# Side-chain edits at a nanobody interface with a Desulfomicrobium esterase

Binding this site on a Desulfomicrobium esterase means covering greasy helical side chains and a glycine-rich loop while accommodating exposed backbone and charges of both signs. None of the structures or outcomes below came from experiment; all are computational predictions.

Target sequence: MARVQIELPQAWLYRVRLAVRVSDVNYGGHLGNDRVLGLAHEARVMWLSSLGLSEKDVGGAGLIMADAALVFQAEAFLGDELDVDLGVTEVRRSGFELVYRLTRVSDRAEIAVVKTGMVCFDYAARKVARVTESFARLLGVQA

Starting nanobody: DVQLQASGGGSVQAGGSLRLSCVASQNIFANKTVGWYRQVPGSQRERVALIIRDILFYAGSVEGRFTISRDNAKNSIYLQMNNLKPEDSAVYYCRAIGNSSYWGQGTQVTVSS

Computed backbone of the complex, before any changes:
Amino acid sequence: MARVQIELPQAWLYRVRLAVRVSDVNYGGHLGNDRVLGLAHEARVMWLSSLGLSEKDVGGAGLIMADAALVFQAEAFLGDELDVDLGVTEVRRSGFELVYRLTRVSDRAEIAVVKTGMVCFDYAARKVARVTESFARLLGVQA
Amino acid sequence: DVQLQASGGGSVQAGGSLRLSCVASQNIFANKTVGWYRQVPGSQRERVALIIRDILFYAGSVEGRFTISRDNAKNSIYLQMNNLKPEDSAVYYCRAIGNSSYWGQGTQVTVSS
């Protein structure tokens, strides 16, 4: 049986701790599969904010998400605290791949892995933009 | 209490230069993201320049004209502003980003045509 496979980065750039909230759980009290992507998005926003950047400004361009892949490994429950590790696996001319690993704090169980394909985008011109040299250096790719 | 004091603003004719300074009351600029932002009335603050680690970021509208720098020995950051344009008129704020975000009180820059 083939499954989606997500390669982890060599190093993690950022970690943030997020709680599983009432709005994140389904009727059975488990973290909803759709909410995993939302937690990854929250981590991305917090990462950029910690650098003084935003999804609209990563140094001359914004970001859009072109695709996503998710692998679910264990259930998480209301009130669980999750560490979300964020790292980069590839940088291209106009985009990069972010990988997120969600781990339960209490027992270190791996909950999920997410990969989002990010594209640099000039919102004013409504065009794909290049990853700047400054941003590529920030992502840990040698300039 | 950490305080950031911005200074160096003033009035200048288009094409002129100004140098902004921001002094911290404690050694908080080392190993932090630091930068300058500006705001005109009725708008959100916009990023002018940042230092993230050793990497410099500039807004496109100021690239090539403005230079951000940091002097850890003086607990200071600077913004050298050359070839000023009326569009650069704003209140300029310094910022340090760590576990908390620290802002200076601002210094007015006015560029007349």

Numbering runs sequentially along each chain, without an antibody scheme. The target site comprised helical residues 49–51, 134–135 and 137–138, and loop residues 52–53 and 57–60. The binder engaged it mainly through CDR2, with framework Arg47 forming a salt bridge to target Asp57. All edits were to the binder, and each design was built on and compared with the current lead, initially the starting nanobody.

## CDR1 and CDR2 at the helices and loop

Thr33Gly/Leu50Gly removed a CDR1 side chain that grazed target Ser50 and Leu51 and a CDR2 side chain that lay against target Gly52. The binder was predicted to bind far worse, and no reliable pose emerged. Two glycines probably cost packing and added flexibility, but their effects could not be separated.

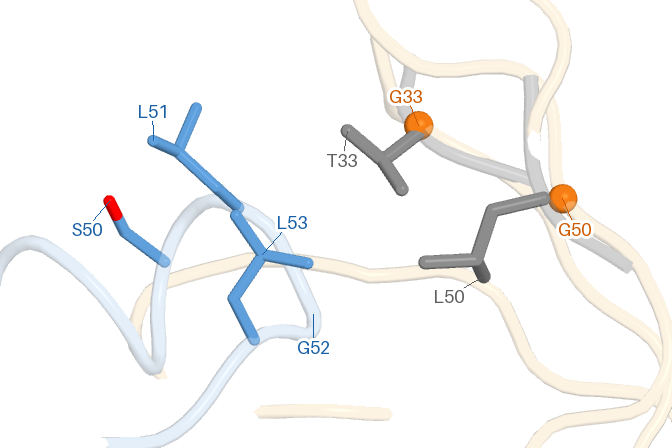
Thr33Gly/Leu50Gly near target Ser50, Leu51, Gly52 and Leu53, with old side chains gray, new ones orange and target residues blue. Each close-up shows one of several predicted models, with close polar atoms joined by dashes; some don't hold up in repeat predictions, and the text doesn't count them.

Phe57Gln replaced a CDR2 ring that contacted target Gly59, Ser134, Phe135 and Leu138. Predicted binding worsened greatly, and the complex could not be modelled with confidence. A flexible, polar amide presumably could not replace a flat hydrophobic surface between loop and helix.

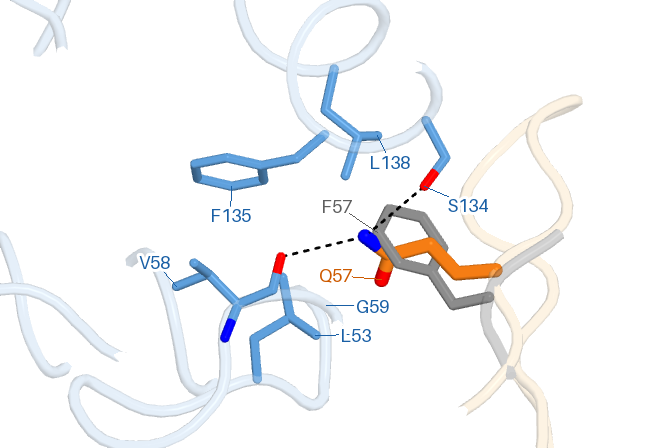
Phe57Gln near target Gly59, Ser134, Phe135 and Leu138.

Ile52Val/Asp54Thr altered two CDR2 residues: the isoleucine packed against target Leu51, Leu53 and Leu138, and the aspartate paired with target Arg137. The substitutions reduced predicted affinity. Val52 reached only Leu138 and Thr54 made no stable contact, although binder Arg47 gained a hydrogen bond to the target's Gly52 backbone. Lost packing, the lost salt bridge or both could be responsible.

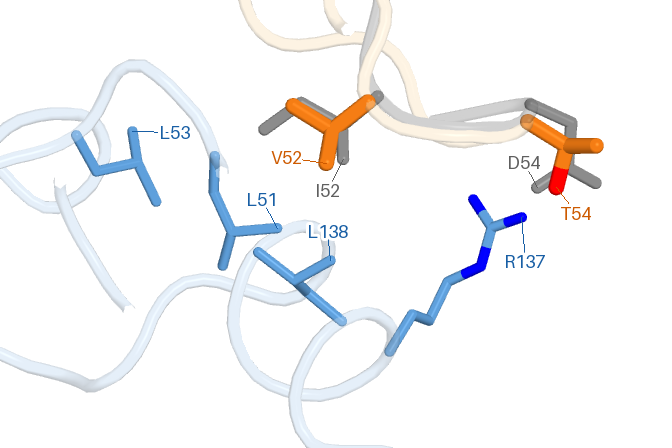
Ile52Val/Asp54Thr near target Leu51, Leu53, Arg137 and Leu138.

Leu56Val shortened a CDR2 residue whose backbone hydrogen-bonded to target Ser134. With this edit, the modelled association seemed to hold, though the lead was unchanged. Valine kept the bond, as expected for a contact that needs no side-chain atoms.

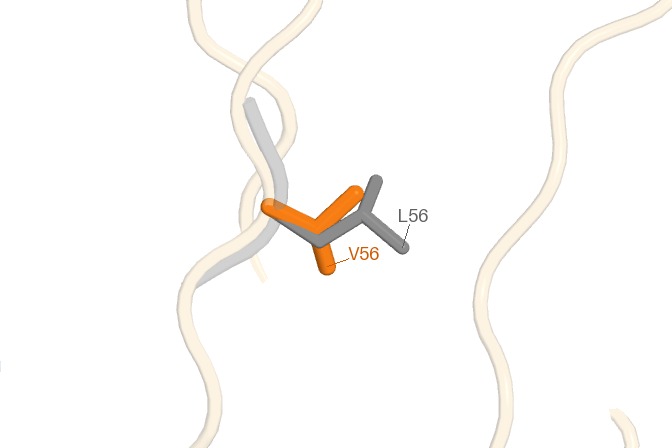
Leu56Val, with no target residue near enough to be drawn.

Ile52Leu moved the branch point of the side chain nestled among target Leu51, Leu53 and Leu138. Predicted binding fell far below that of the current lead, with no dependable pose. Because the two isomers are similarly hydrophobic, shape was the likely cause.

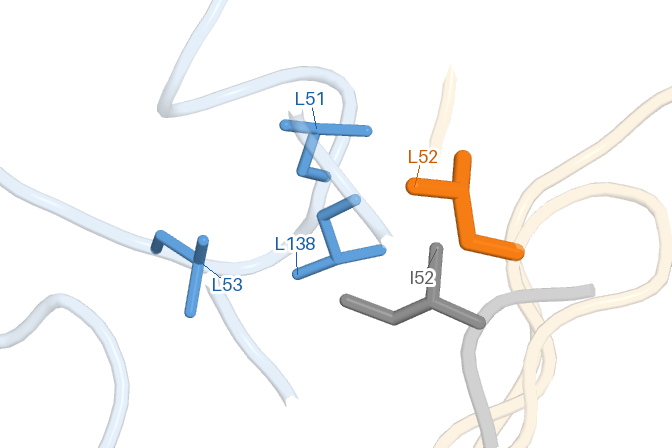
Ile52Leu near target Leu51, Leu53 and Leu138.

Thr33Ser removed a methyl group from the residue that brushed target Ser50 and Leu51. The binder was predicted to bind better, and this design became the current lead. Ser33 packed against target Leu51 and hydrogen-bonded to its backbone, while binder Arg47 bonded to the target's Gly52 backbone and Ile97 settled against that glycine. Losing the methyl probably let the hydroxyl approach the end of the helix.

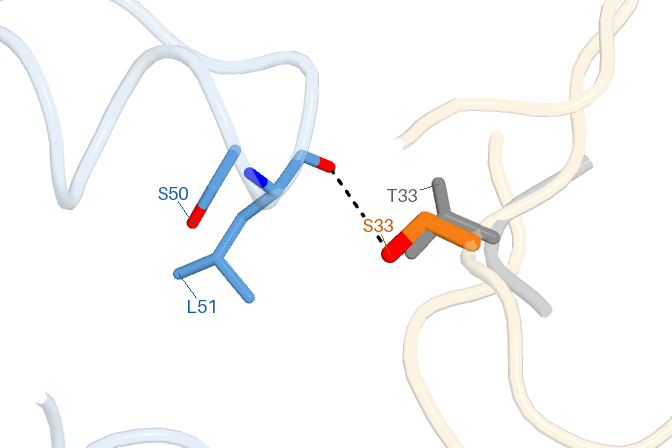
Thr33Ser near target Ser50 and Leu51.

## CDR2 and CDR3 on either side of the site

Leu56Phe/Ile97Glu changed the backbone partner of target Ser134 and the CDR3 residue resting on target Gly52. Predicted binding worsened sharply. Both contacts persisted, so they did not explain the result. A carboxylate near backbone carbonyls might be unfavorable, but this design alone could not assign the cause.

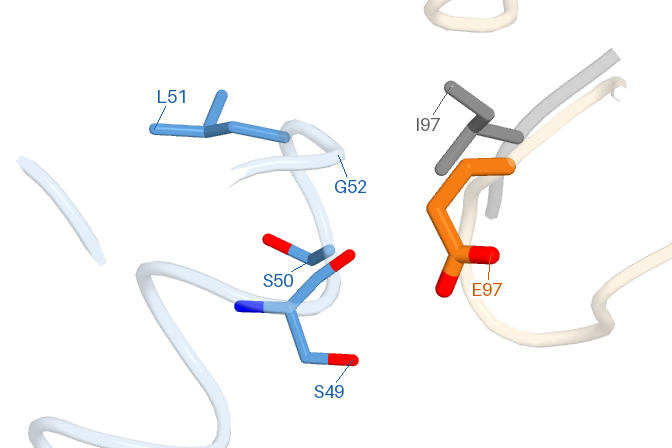
Ile97Glu near target Ser49, Ser50, Leu51 and Gly52.

Phe57Gln was next made in the Ser33 background, where the ring touched target Gly59, Ser134 and Phe135. The substitution greatly reduced predicted affinity, again leaving no reliable pose. The added hydrogen bond from binder Ser33 apparently could not compensate for the missing ring.

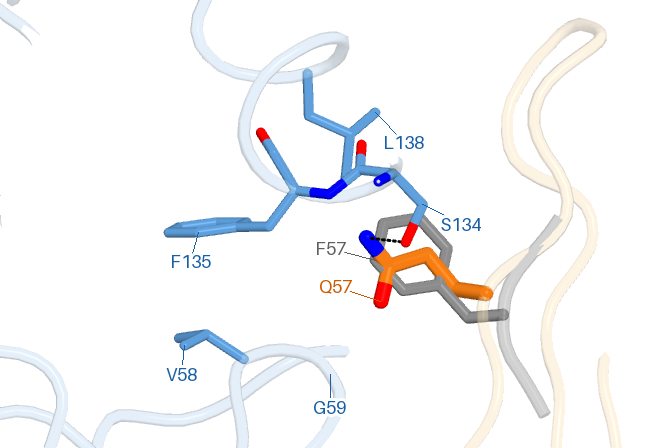
Phe57Gln near target Val58, Gly59, Ser134, Phe135 and Leu138.

Ile97Asn put a neutral amide in place of the hydrocarbon lying on target Gly52. The modelled association appeared to hold, and the edit was not carried forward. Asn97 contacted target Leu51 and Gly52, and binder Tyr37 replaced Arg47 in bonding to the Gly52 backbone. This position evidently did not require a hydrophobic side chain.

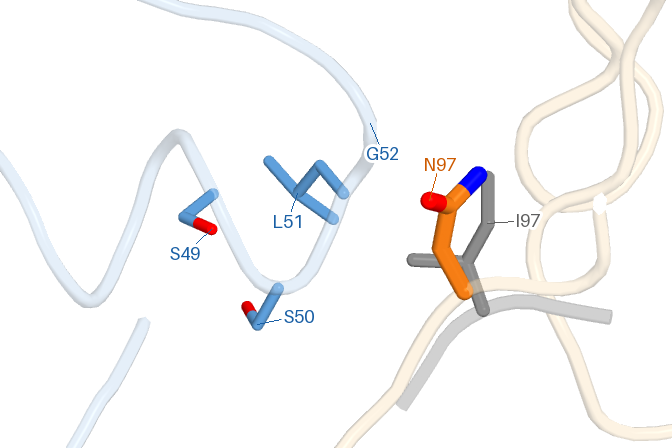
Ile97Asn near target Ser49, Ser50, Leu51 and Gly52.

## Contacts around target Leu51 and the helix bearing Arg137

Ser33Thr/Asp54Gln changed the residue bonded to target Leu51 and the one paired with target Arg137. Predicted binding was down relative to the current lead. Thr33 only skimmed the target, and Gln54 made no stable contact. Binder Leu50 lost target Leu53, binder Ile97 lost target Gly52, and Tyr37 again took over from Arg47 at that glycine. Reversing the earlier serine edit could alone account for a decline, leaving the salt bridge's value uncertain.

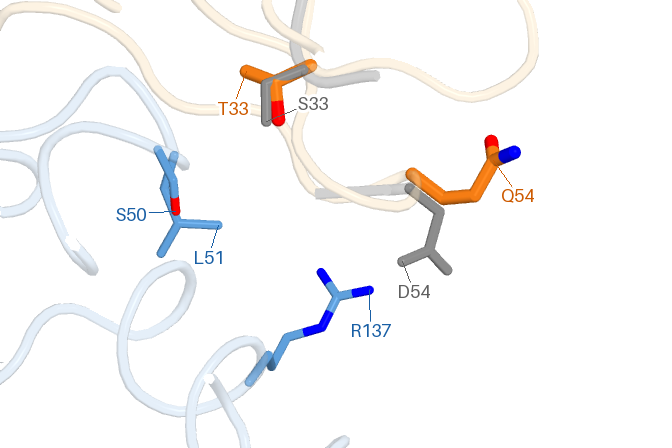
Ser33Thr/Asp54Gln near target Ser50, Leu51 and Arg137.

Leu50Ile reshaped a side chain that now spanned target Gly52 and Leu53. The binder was predicted to bind worse. Ile50 kept only Leu53, binder Ser33 lost its hydrogen bond, and the same exchange of Arg47 for Tyr37 occurred. Branching nearer the backbone may have nudged the binder out of its close fit.

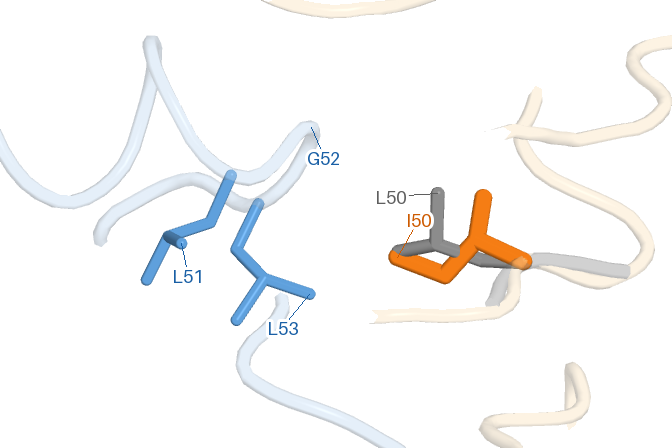
Leu50Ile near target Leu51, Gly52 and Leu53.

Leu50Tyr placed a phenol ring where leucine met target Gly52 and Leu53. Predicted binding worsened greatly, and no trustworthy pose was obtained. The ring was probably too bulky for a space already sensitive to a leucine isomer.

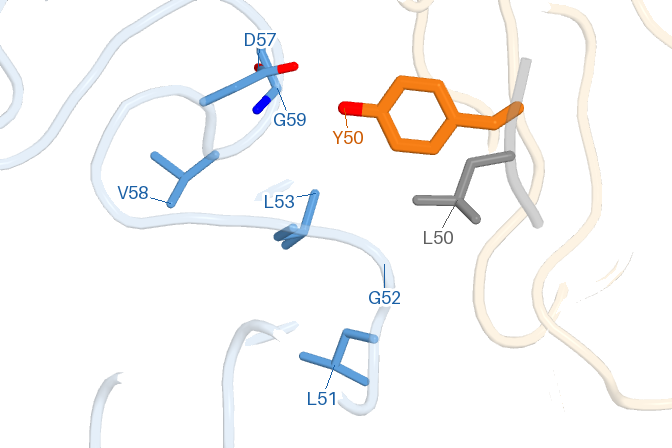
Leu50Tyr near target Gly52, Leu53, Asp57 and Val58.

Leu56Phe, now alone, enlarged the residue whose backbone bonded to target Ser134. The substitution was roughly neutral for predicted affinity and was not retained. The bond survived, as it had with valine, suggesting that this side chain faced away from the target. Ile97Glu was therefore the likelier cause of the earlier paired loss, although it was never tried alone.

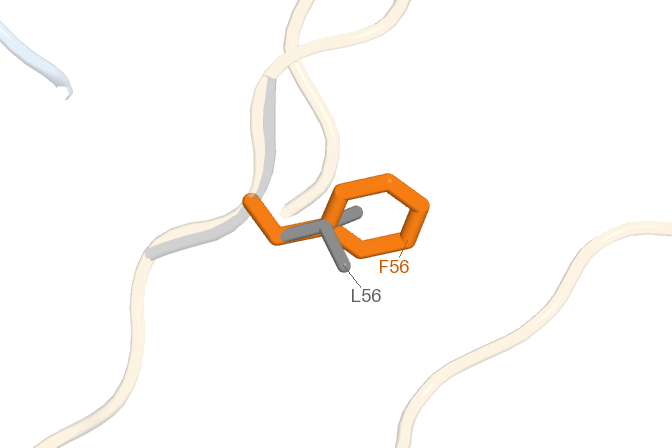
Leu56Phe, with no target residue within drawing range.

Ser33Asp exchanged the hydroxyl bonded to the target's Leu51 backbone for a carboxylate. With this edit, the modelled association deteriorated markedly. Asp33 made no lasting contact, binder Asp54 lost its salt bridge to target Arg137, and Tyr37 replaced Arg47 at target Gly52. Aspartate is larger than serine and cannot donate a hydrogen bond when charged, so it probably suited the exposed carbonyls poorly.

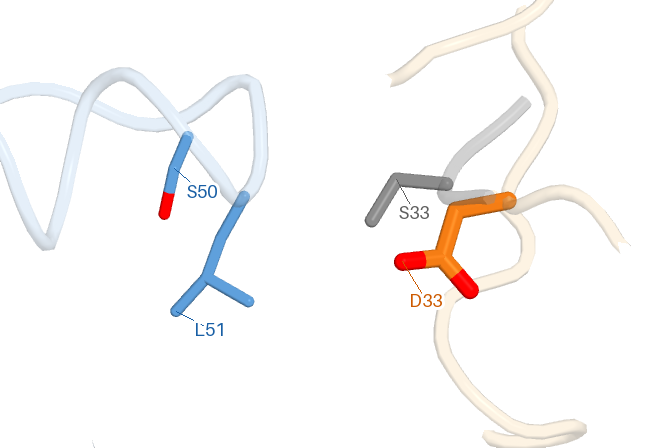
Ser33Asp near target Ser50 and Leu51.

Arg53Leu/Phe57Tyr altered a CDR2 arginine in slight contact with target Arg137 and Leu138, and the ring against target Gly59, Ser134 and Phe135. Predicted binding was far below that of the current lead, and the pose was unresolved. The added hydroxyl may have crowded the target loop, but the loss of arginine could also have been responsible.

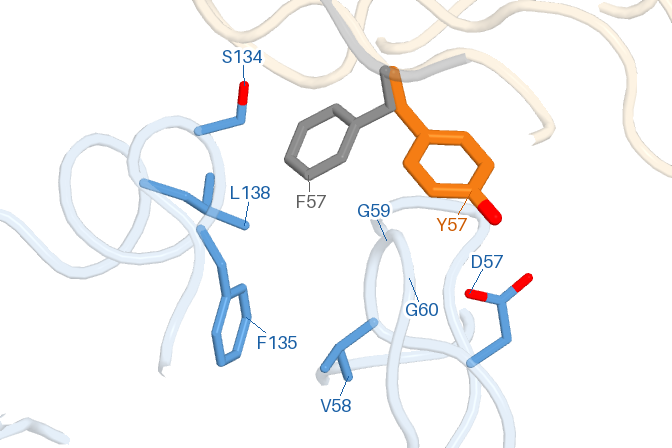
Phe57Tyr, laid onto the earlier design's pose, near target Gly59, Ser134, Phe135 and Leu138.

## CDR3 beside target Ser50

Ile97Val/Ser101Asp trimmed the residue on target Gly52 and added a charge at a CDR3 position with no stable target contact. The binder was predicted to bind better, and this design became the current lead. Val97 packed against target Ser50, Asp101 made no persistent contact, and binder Tyr37 replaced Arg47 at the target's Gly52 backbone. Valine may have fitted the helix end more closely, or aspartate may have acted indirectly; neither edit was isolated.

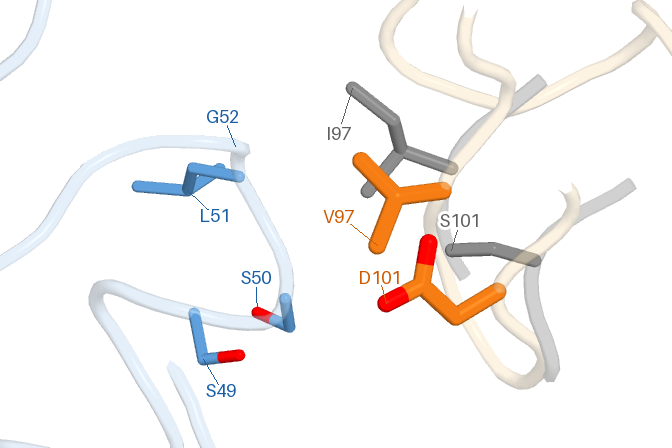
Ile97Val/Ser101Asp near target Ser49, Ser50, Leu51 and Gly52.

Gly98Arg added a long, charged side chain where CDR3 lightly touched target Ser50. Predicted binding worsened. Arg98 found no stable partner, although binder Arg95 gained a hydrogen bond to the target's Gly52 backbone. The contacts offered little explanation, but glycine may have allowed a loop shape that arginine disfavored.

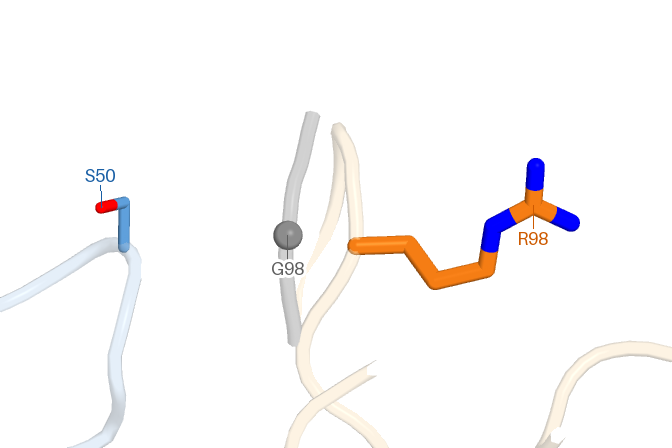
Gly98Arg near target Ser50.

## What the site favors

The best design carried Thr33Ser/Ile97Val/Ser101Asp. It was predicted to bind far better than the starting nanobody, with moderate confidence in its modelled interface.

Final sequence: DVQLQASGGGSVQAGGSLRLSCVASQNIFANKSVGWYRQVPGSQRERVALIIRDILFYAGSVEGRFTISRDNAKNSIYLQMNNLKPEDSAVYYCRAVGNSDYWGQGTQVTVSS

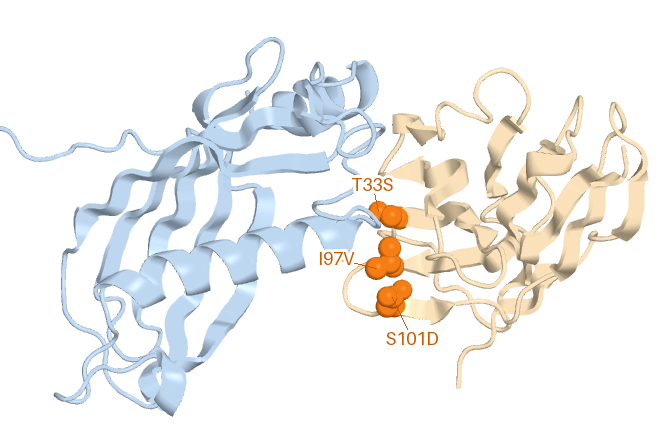
The final complex, with the target pale blue, the binder pale orange and side chains that differ from the start as orange spheres.

The predictions favored a closely fitted hydrophobic CDR2: Leu50 against target Gly52 and Leu53, Ile52 among the three target leucines, and Phe57 between target Gly59 and Phe135. Binder Ile55, never edited, extended this surface over target Ser134, Arg137 and Leu138. Position 56 bonded through its backbone and accepted leucine, valine or phenylalanine.

Beside this core, the models favored a small hydrogen-bond donor, serine, at binder position 33, and an uncharged residue at 97, with valine accompanied by Asp101 faring best. Binder Arg47 paired with target Asp57, and Tyr37 bonded to the target's Gly52 backbone, although that bond also appeared in poorer designs. The Asp54 salt bridge was not among the final model's contacts, and its importance remained unsettled.

The predictions argued against isomer swaps at binder positions 50 and 52, tyrosine at 50, glutamine at 57, arginine at 98, and a carboxylate at 33 or, less certainly, at 97.